# Shaping a minibinder against Cse2/CasB

Our starting design was a helical minibinder of 63 residues, set against the bacterial type I-E CRISPR-associated protein Cse2/CasB.

Target: MESIQVQELIPDKTKLDRDERFVSGVIQQCIQNKGLAARLRRADNPATEYQSWELLAAYGIDLEFEQQRLPFITVAAAIAKAKTEHNGALKLGRAIAICYENGSDSNQAKARLRRLLACDDLSELCRILRPLFSLIDSKAGQSLDYLRLLKQLRRFSFNAQQVKAQWAMEFYGQPAGAKEKDA

Starting design: SAMEDFDELFRDVIKKLGEKNLELAKKNAAEYEEYKAAGKSPDEIFELLKRMRREADAAVAAS

The binder's first helix presented D5, E8 and D12 to the target's arginines, R18, R154 and R155. Beside these salt bridges, the first and third helices covered two target phenylalanines. Binder F6, P42 and F46 lay against target F65, while binder L9, V13, F46, K50 and R53 gathered around target F158.

Every structure and every change in binding described here was computed, not measured. A script chose the substitutions, making each variant from the best design up to that point, the current lead.

## 1. K50P

We began in the third helix, where binder K50 rested against target F158. With proline there, the variant came out far behind in the prediction, and no reliable pose emerged. Proline lacks both lysine's reach and the backbone hydrogen that a helix uses, so either could have mattered.

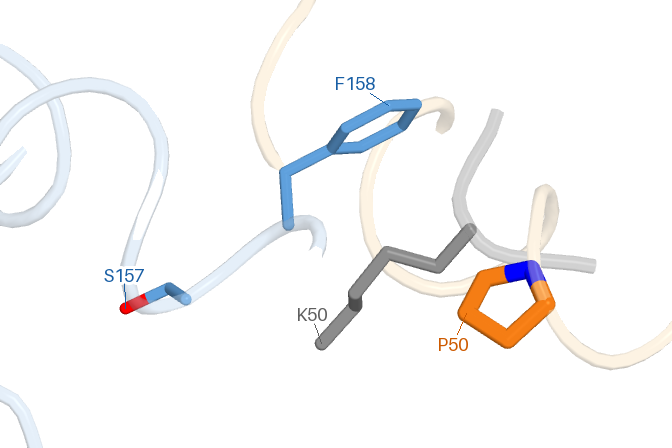
K50P overlaid on the earlier pose near target S157 and F158, with the old side chain gray, the new one orange and target residues blue, as in all the close-ups. Here and below, any dashes link polar atoms that lie close in one sampled model; the text counts only contacts that most of the models share.

## 2. K50A

Next, the same lysine beside target F158 became alanine. This was also a much poorer predicted binder, with an uncertain placement. Alanine suits helices, so backbone strain could hardly explain both results. More likely, lysine's long side chain was useful beside the aromatic ring.

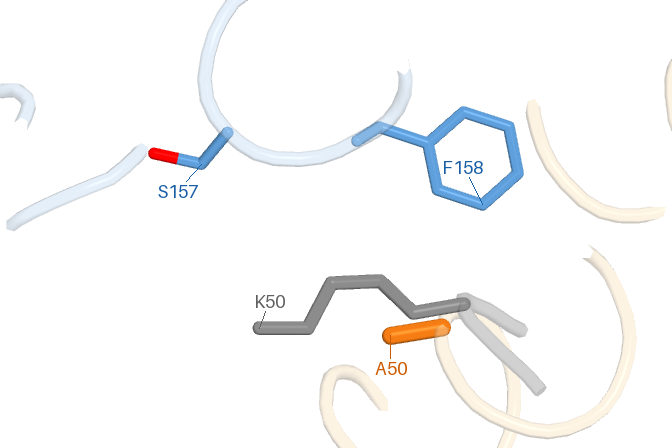
K50A beside target S157 and F158.

## 3. R53H

Binder R53 lay against target F158 and N159 and hydrogen-bonded to the F158 backbone. When histidine replaced it, the modelled interface deteriorated. H53 kept only the packing on F158. Binder K16 gained a hydrogen bond to target N159, while binder V13 left F158. Histidine was probably too short to span what arginine had covered.

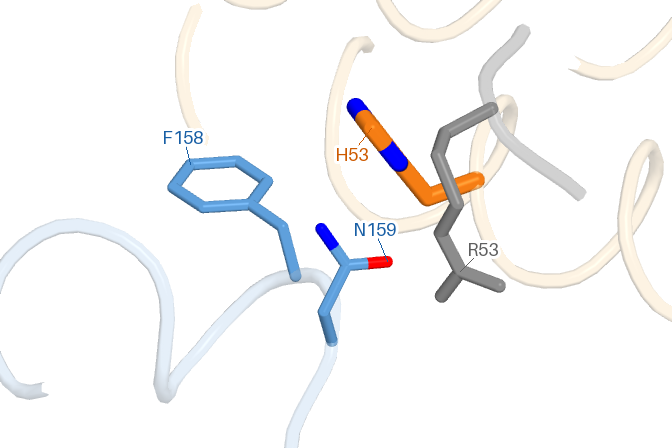
R53H near target F158 and N159.

## 4. K15I/F46L

Binder K15 had no regular partner on the target, whereas F46 touched target F65, Q67, S157 and F158. Substituting both was predicted to be severely damaging, and the binder could not be placed with confidence. Losing a broad ring between two target phenylalanines was the obvious suspect, although K15I may have contributed.

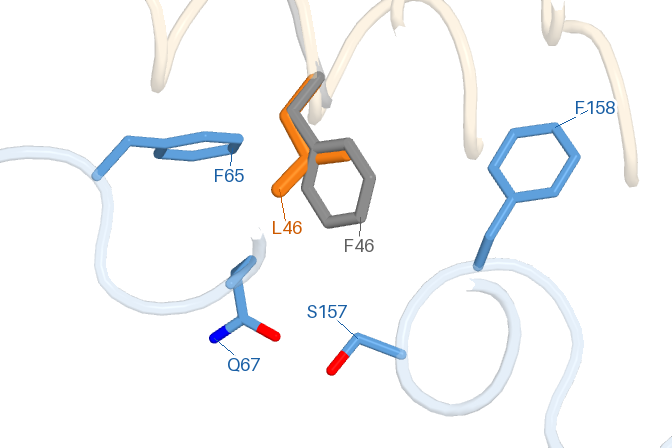
F46L superimposed on the earlier pose, among target F65, Q67, S157 and F158.

## 5. R53Y

We returned to binder R53 and its contacts with target F158 and N159, this time with tyrosine. The variant fell far behind in the prediction and had no dependable pose. With histidine, this suggested that a rigid ring was a poor substitute for arginine's flexible, charged arm, even next to a phenylalanine.

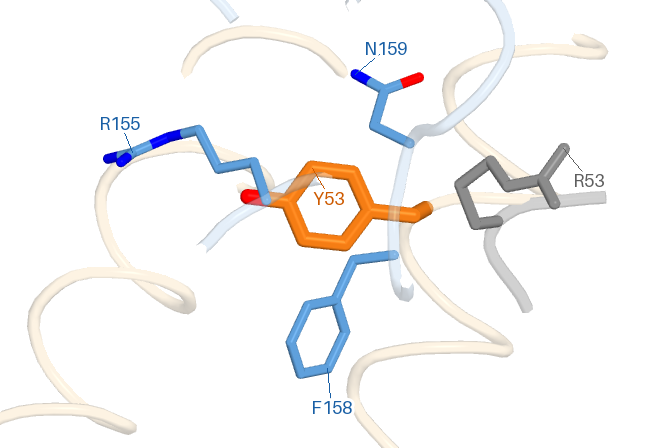
R53Y near target R155, F158 and N159.

## 6. D43E

Binder D43, early in the third helix, only grazed target F65. Lengthening it to glutamate gave a better predicted binder, which became the current lead. E43 now packed against F65, plausibly because the extra methylene offered more nonpolar surface at the same charge. Elsewhere, binder L22 met target V6, while binder A2 left target D62 and binder V13 left target F158.

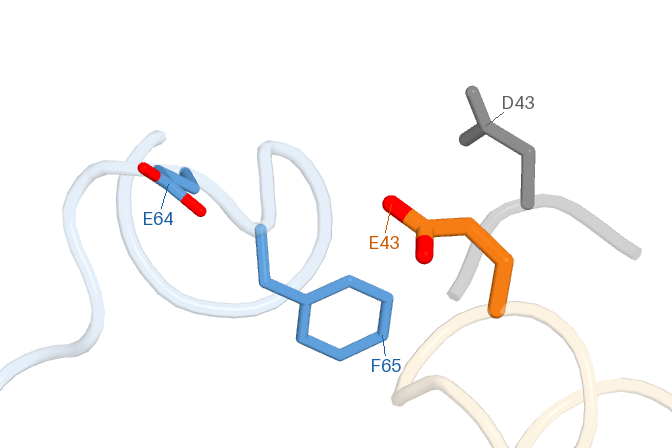
D43E beside target E64 and F65.

## 7. L9F/E43P

Binder L9 sat against target R155 and F158, and the new E43 against target F65. With both replaced, the modelled interface improved, and the pair was carried forward.

F9 and P43 kept the same partners. Binder V13 regained F158, though binder L22 lost target V6 and binder R11 lost a hydrogen bond to the backbone of target D12. Phenylalanine can lie against both an arginine and another ring, and proline offers nonpolar surface near a helix's start, where it is easily accommodated. Either could have supplied the gain.

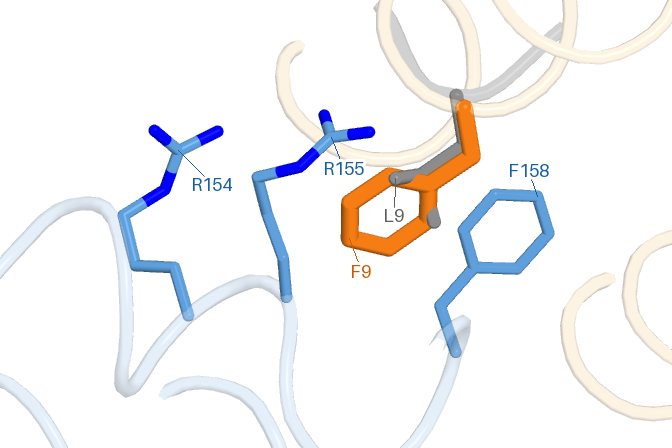
L9F near target R154, R155 and F158.

## 8. I14L

Binder I14 brushed target V6, L9 and I10. Its isomer leucine proved a far poorer predicted binder, without a trustworthy pose. Such light contacts did not explain so large an effect. Perhaps isoleucine's branching mattered to how the binder itself packed.

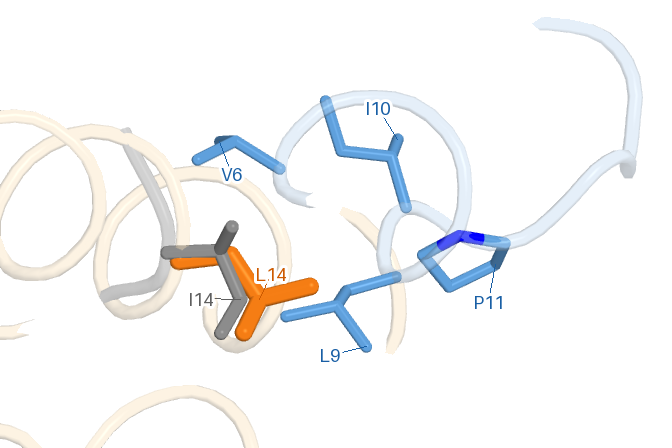
I14L laid onto the earlier pose, near target V6, L9, I10 and P11.

## 9. D12E/P42A

Binder D12 formed a salt bridge with target R155, and binder P42 touched target F65. Together, these substitutions were predicted to be tolerated, with essentially no change, and the current lead stayed. E12 still paired with R155 and A42 still met F65, so similar chemistry apparently did a similar job.

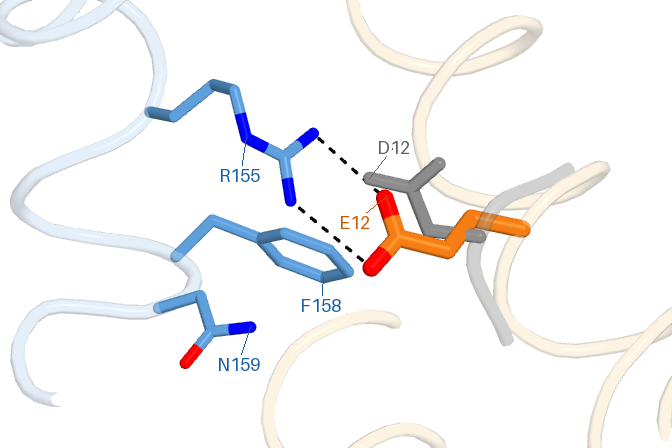
D12E near target R155, F158 and N159.

## 10. D12E/S63Q

The substitution at binder D12, the partner of target R155, now came with one at the binder's terminal S63, which had no lasting target contact. This combination came out far behind in the prediction.

The salt bridge survived, and Q63 found no steady partner. However, binder A2 lost target F65, and binder D5 lost its hydrogen bond and packing with target Q68. The start of the first helix seemed to have loosened, though neither substitution offered a clear reason.

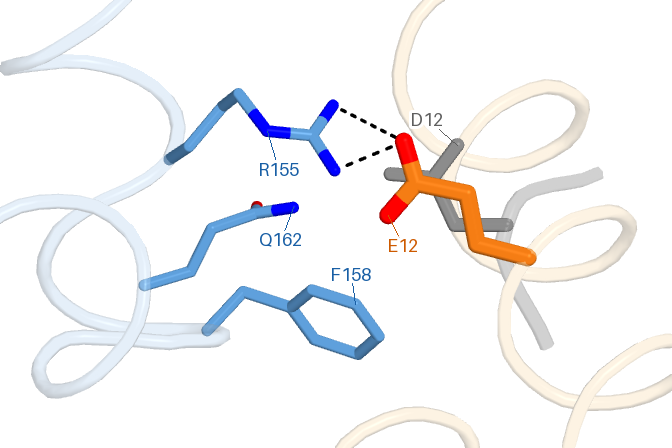
D12E near target R155, F158 and Q162.

## 11. G18V/F46I

Binder G18, in a loop, lay just within reach of target V6, while F46 bridged target F65 and F158 and touched Q67 and S157. The double substitution was predicted to be highly damaging, leaving the pose unresolved. Again an aliphatic residue had replaced the central ring, but valine might also have strained a turn that suited glycine.

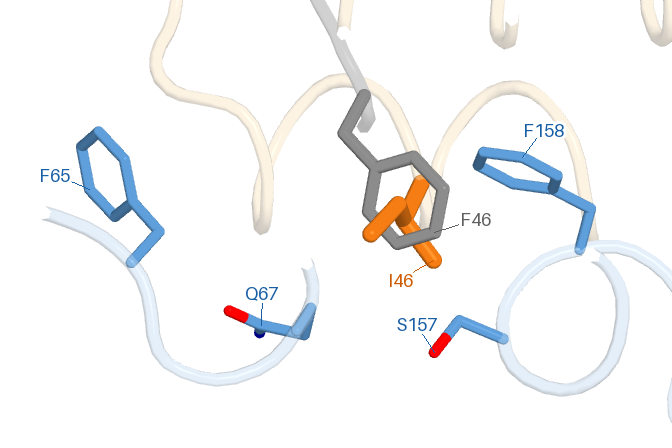
F46I among target F65, Q67, S157 and F158.

## 12. F6Y/A29R

Binder F6 rested on target F65, and A29, in the second helix, on target L9. With both enlarged, the modelled interface deteriorated sharply.

R29 kept its packing and hydrogen-bonded to the target L9 backbone, while binder K26 reached that leucine and binder R11 met target K13. But Y6 only skimmed target F65 and Q68, binder A2 and P42 lost F65, and binder S1 lost its hydrogen bond to Q68. Either substitution might have shifted the binder, and the new contacts apparently could not repay the losses around F65.

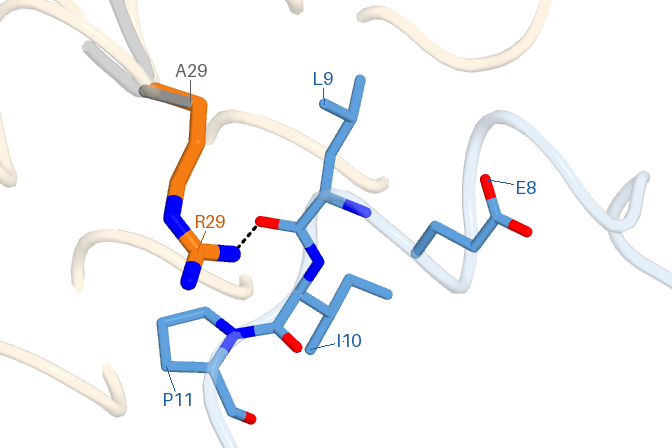
A29R beside target E8, L9, I10 and P11.

## 13. F10R/D12A

Binder F10 packed against target P11, and binder D12 paired with target R155. The variant was a much poorer predicted binder, with no convincing placement. It gave up an aromatic contact and an acid while adding positive charge near a basic surface. Any of these could have hurt.

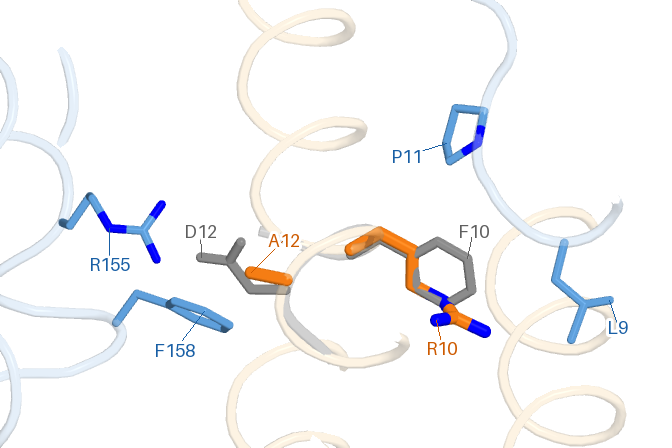
F10R and D12A overlaid on the earlier pose, near target L9, P11, R155 and F158.

## 14. E8K/I14M

Binder E8 bridged to target R154 and R155, while I14 lightly touched target V6, L9 and I10. Replacing both put the design far behind in the prediction, and no pose was secure. Lysine facing two arginines would be expected to turn attraction into repulsion. Still, position 14 had already proved sensitive, so the charge reversal could not take all the blame.

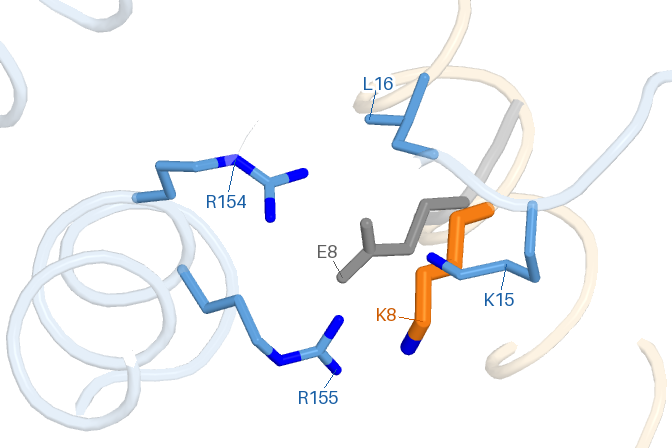
E8K superimposed on the earlier pose, near target K15, L16, R154 and R155.

## 15. K16E/S63Q

Neither binder K16 nor S63 had a steady contact with the target. Substituting them was predicted to be advantageous, and this variant became the current lead.

The new residues made no steady contacts either, so direct interactions did not explain the gain. A more negative binder might suit this basic region at longer range. S63Q had also appeared in the much poorer predicted binder of variant 10, which made K16E the likelier contributor, though it was never tested alone.

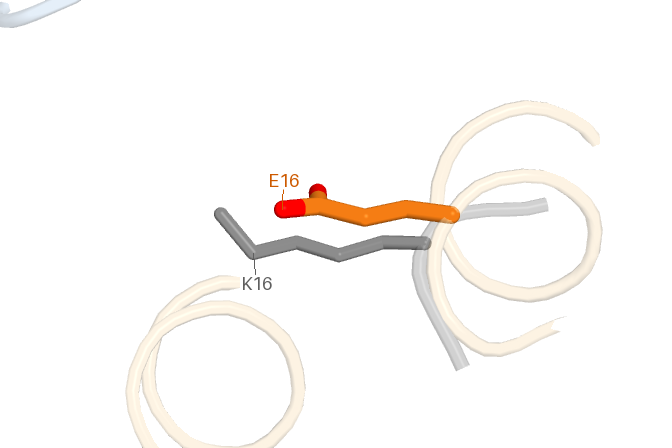
K16E, with no target residue close enough to be drawn.

## 16. D5G/R53M

Binder D5 formed salt bridges with target R18 and R154 and a hydrogen bond with Q68. Binder R53 still lay against target F158 and N159, now without its backbone hydrogen bond. Changing both was predicted to be very damaging, and the pose became unreliable. Glycine removed a well-connected acid and could weaken the helix, while methionine removed arginine's charged tip. Their effects could not be separated.

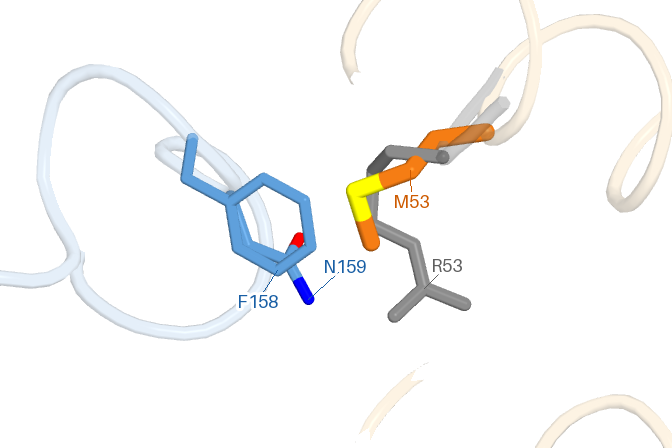
R53M laid onto the earlier pose, near target F158 and N159.

## What the target wanted

The best design was variant 15, carrying L9F, K16E, D43P and S63Q relative to the start. It was a far better predicted binder than the starting design, with a confidently modelled interface.

Final design: SAMEDFDEFFRDVIKELGEKNLELAKKNAAEYEEYKAAGKSPPEIFELLKRMRREADAAVAAQ

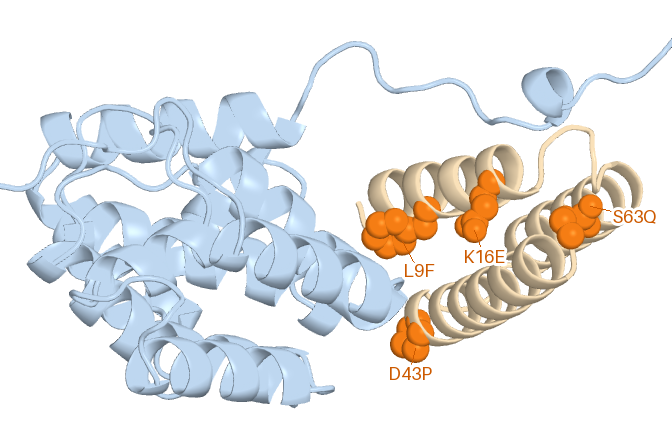
The final complex, with the target pale blue, the binder pale orange and side chains that differ from the start shown as orange spheres.

The predictions favored acids at binder positions 5, 8 and 12, facing target R18, R154 and R155, with binder E4 also reaching R18 in the final design. They favored nonpolar cover for target F65 and F158, from phenylalanines at binder positions 6, 9 and 46 and compact residues at 42 and 43. Binder F10 covered target P11. Much of this evidence came from paired substitutions, so individual roles remained inferences.

Single substitutions argued for keeping binder I14, R53 and K50, although K50 had no steady target contact by the end. The predictions disfavored rings at binder position 53, alanine or proline at 50, and variants that shrank F46, stripped the first helix of acids or loosened the packing around target F65.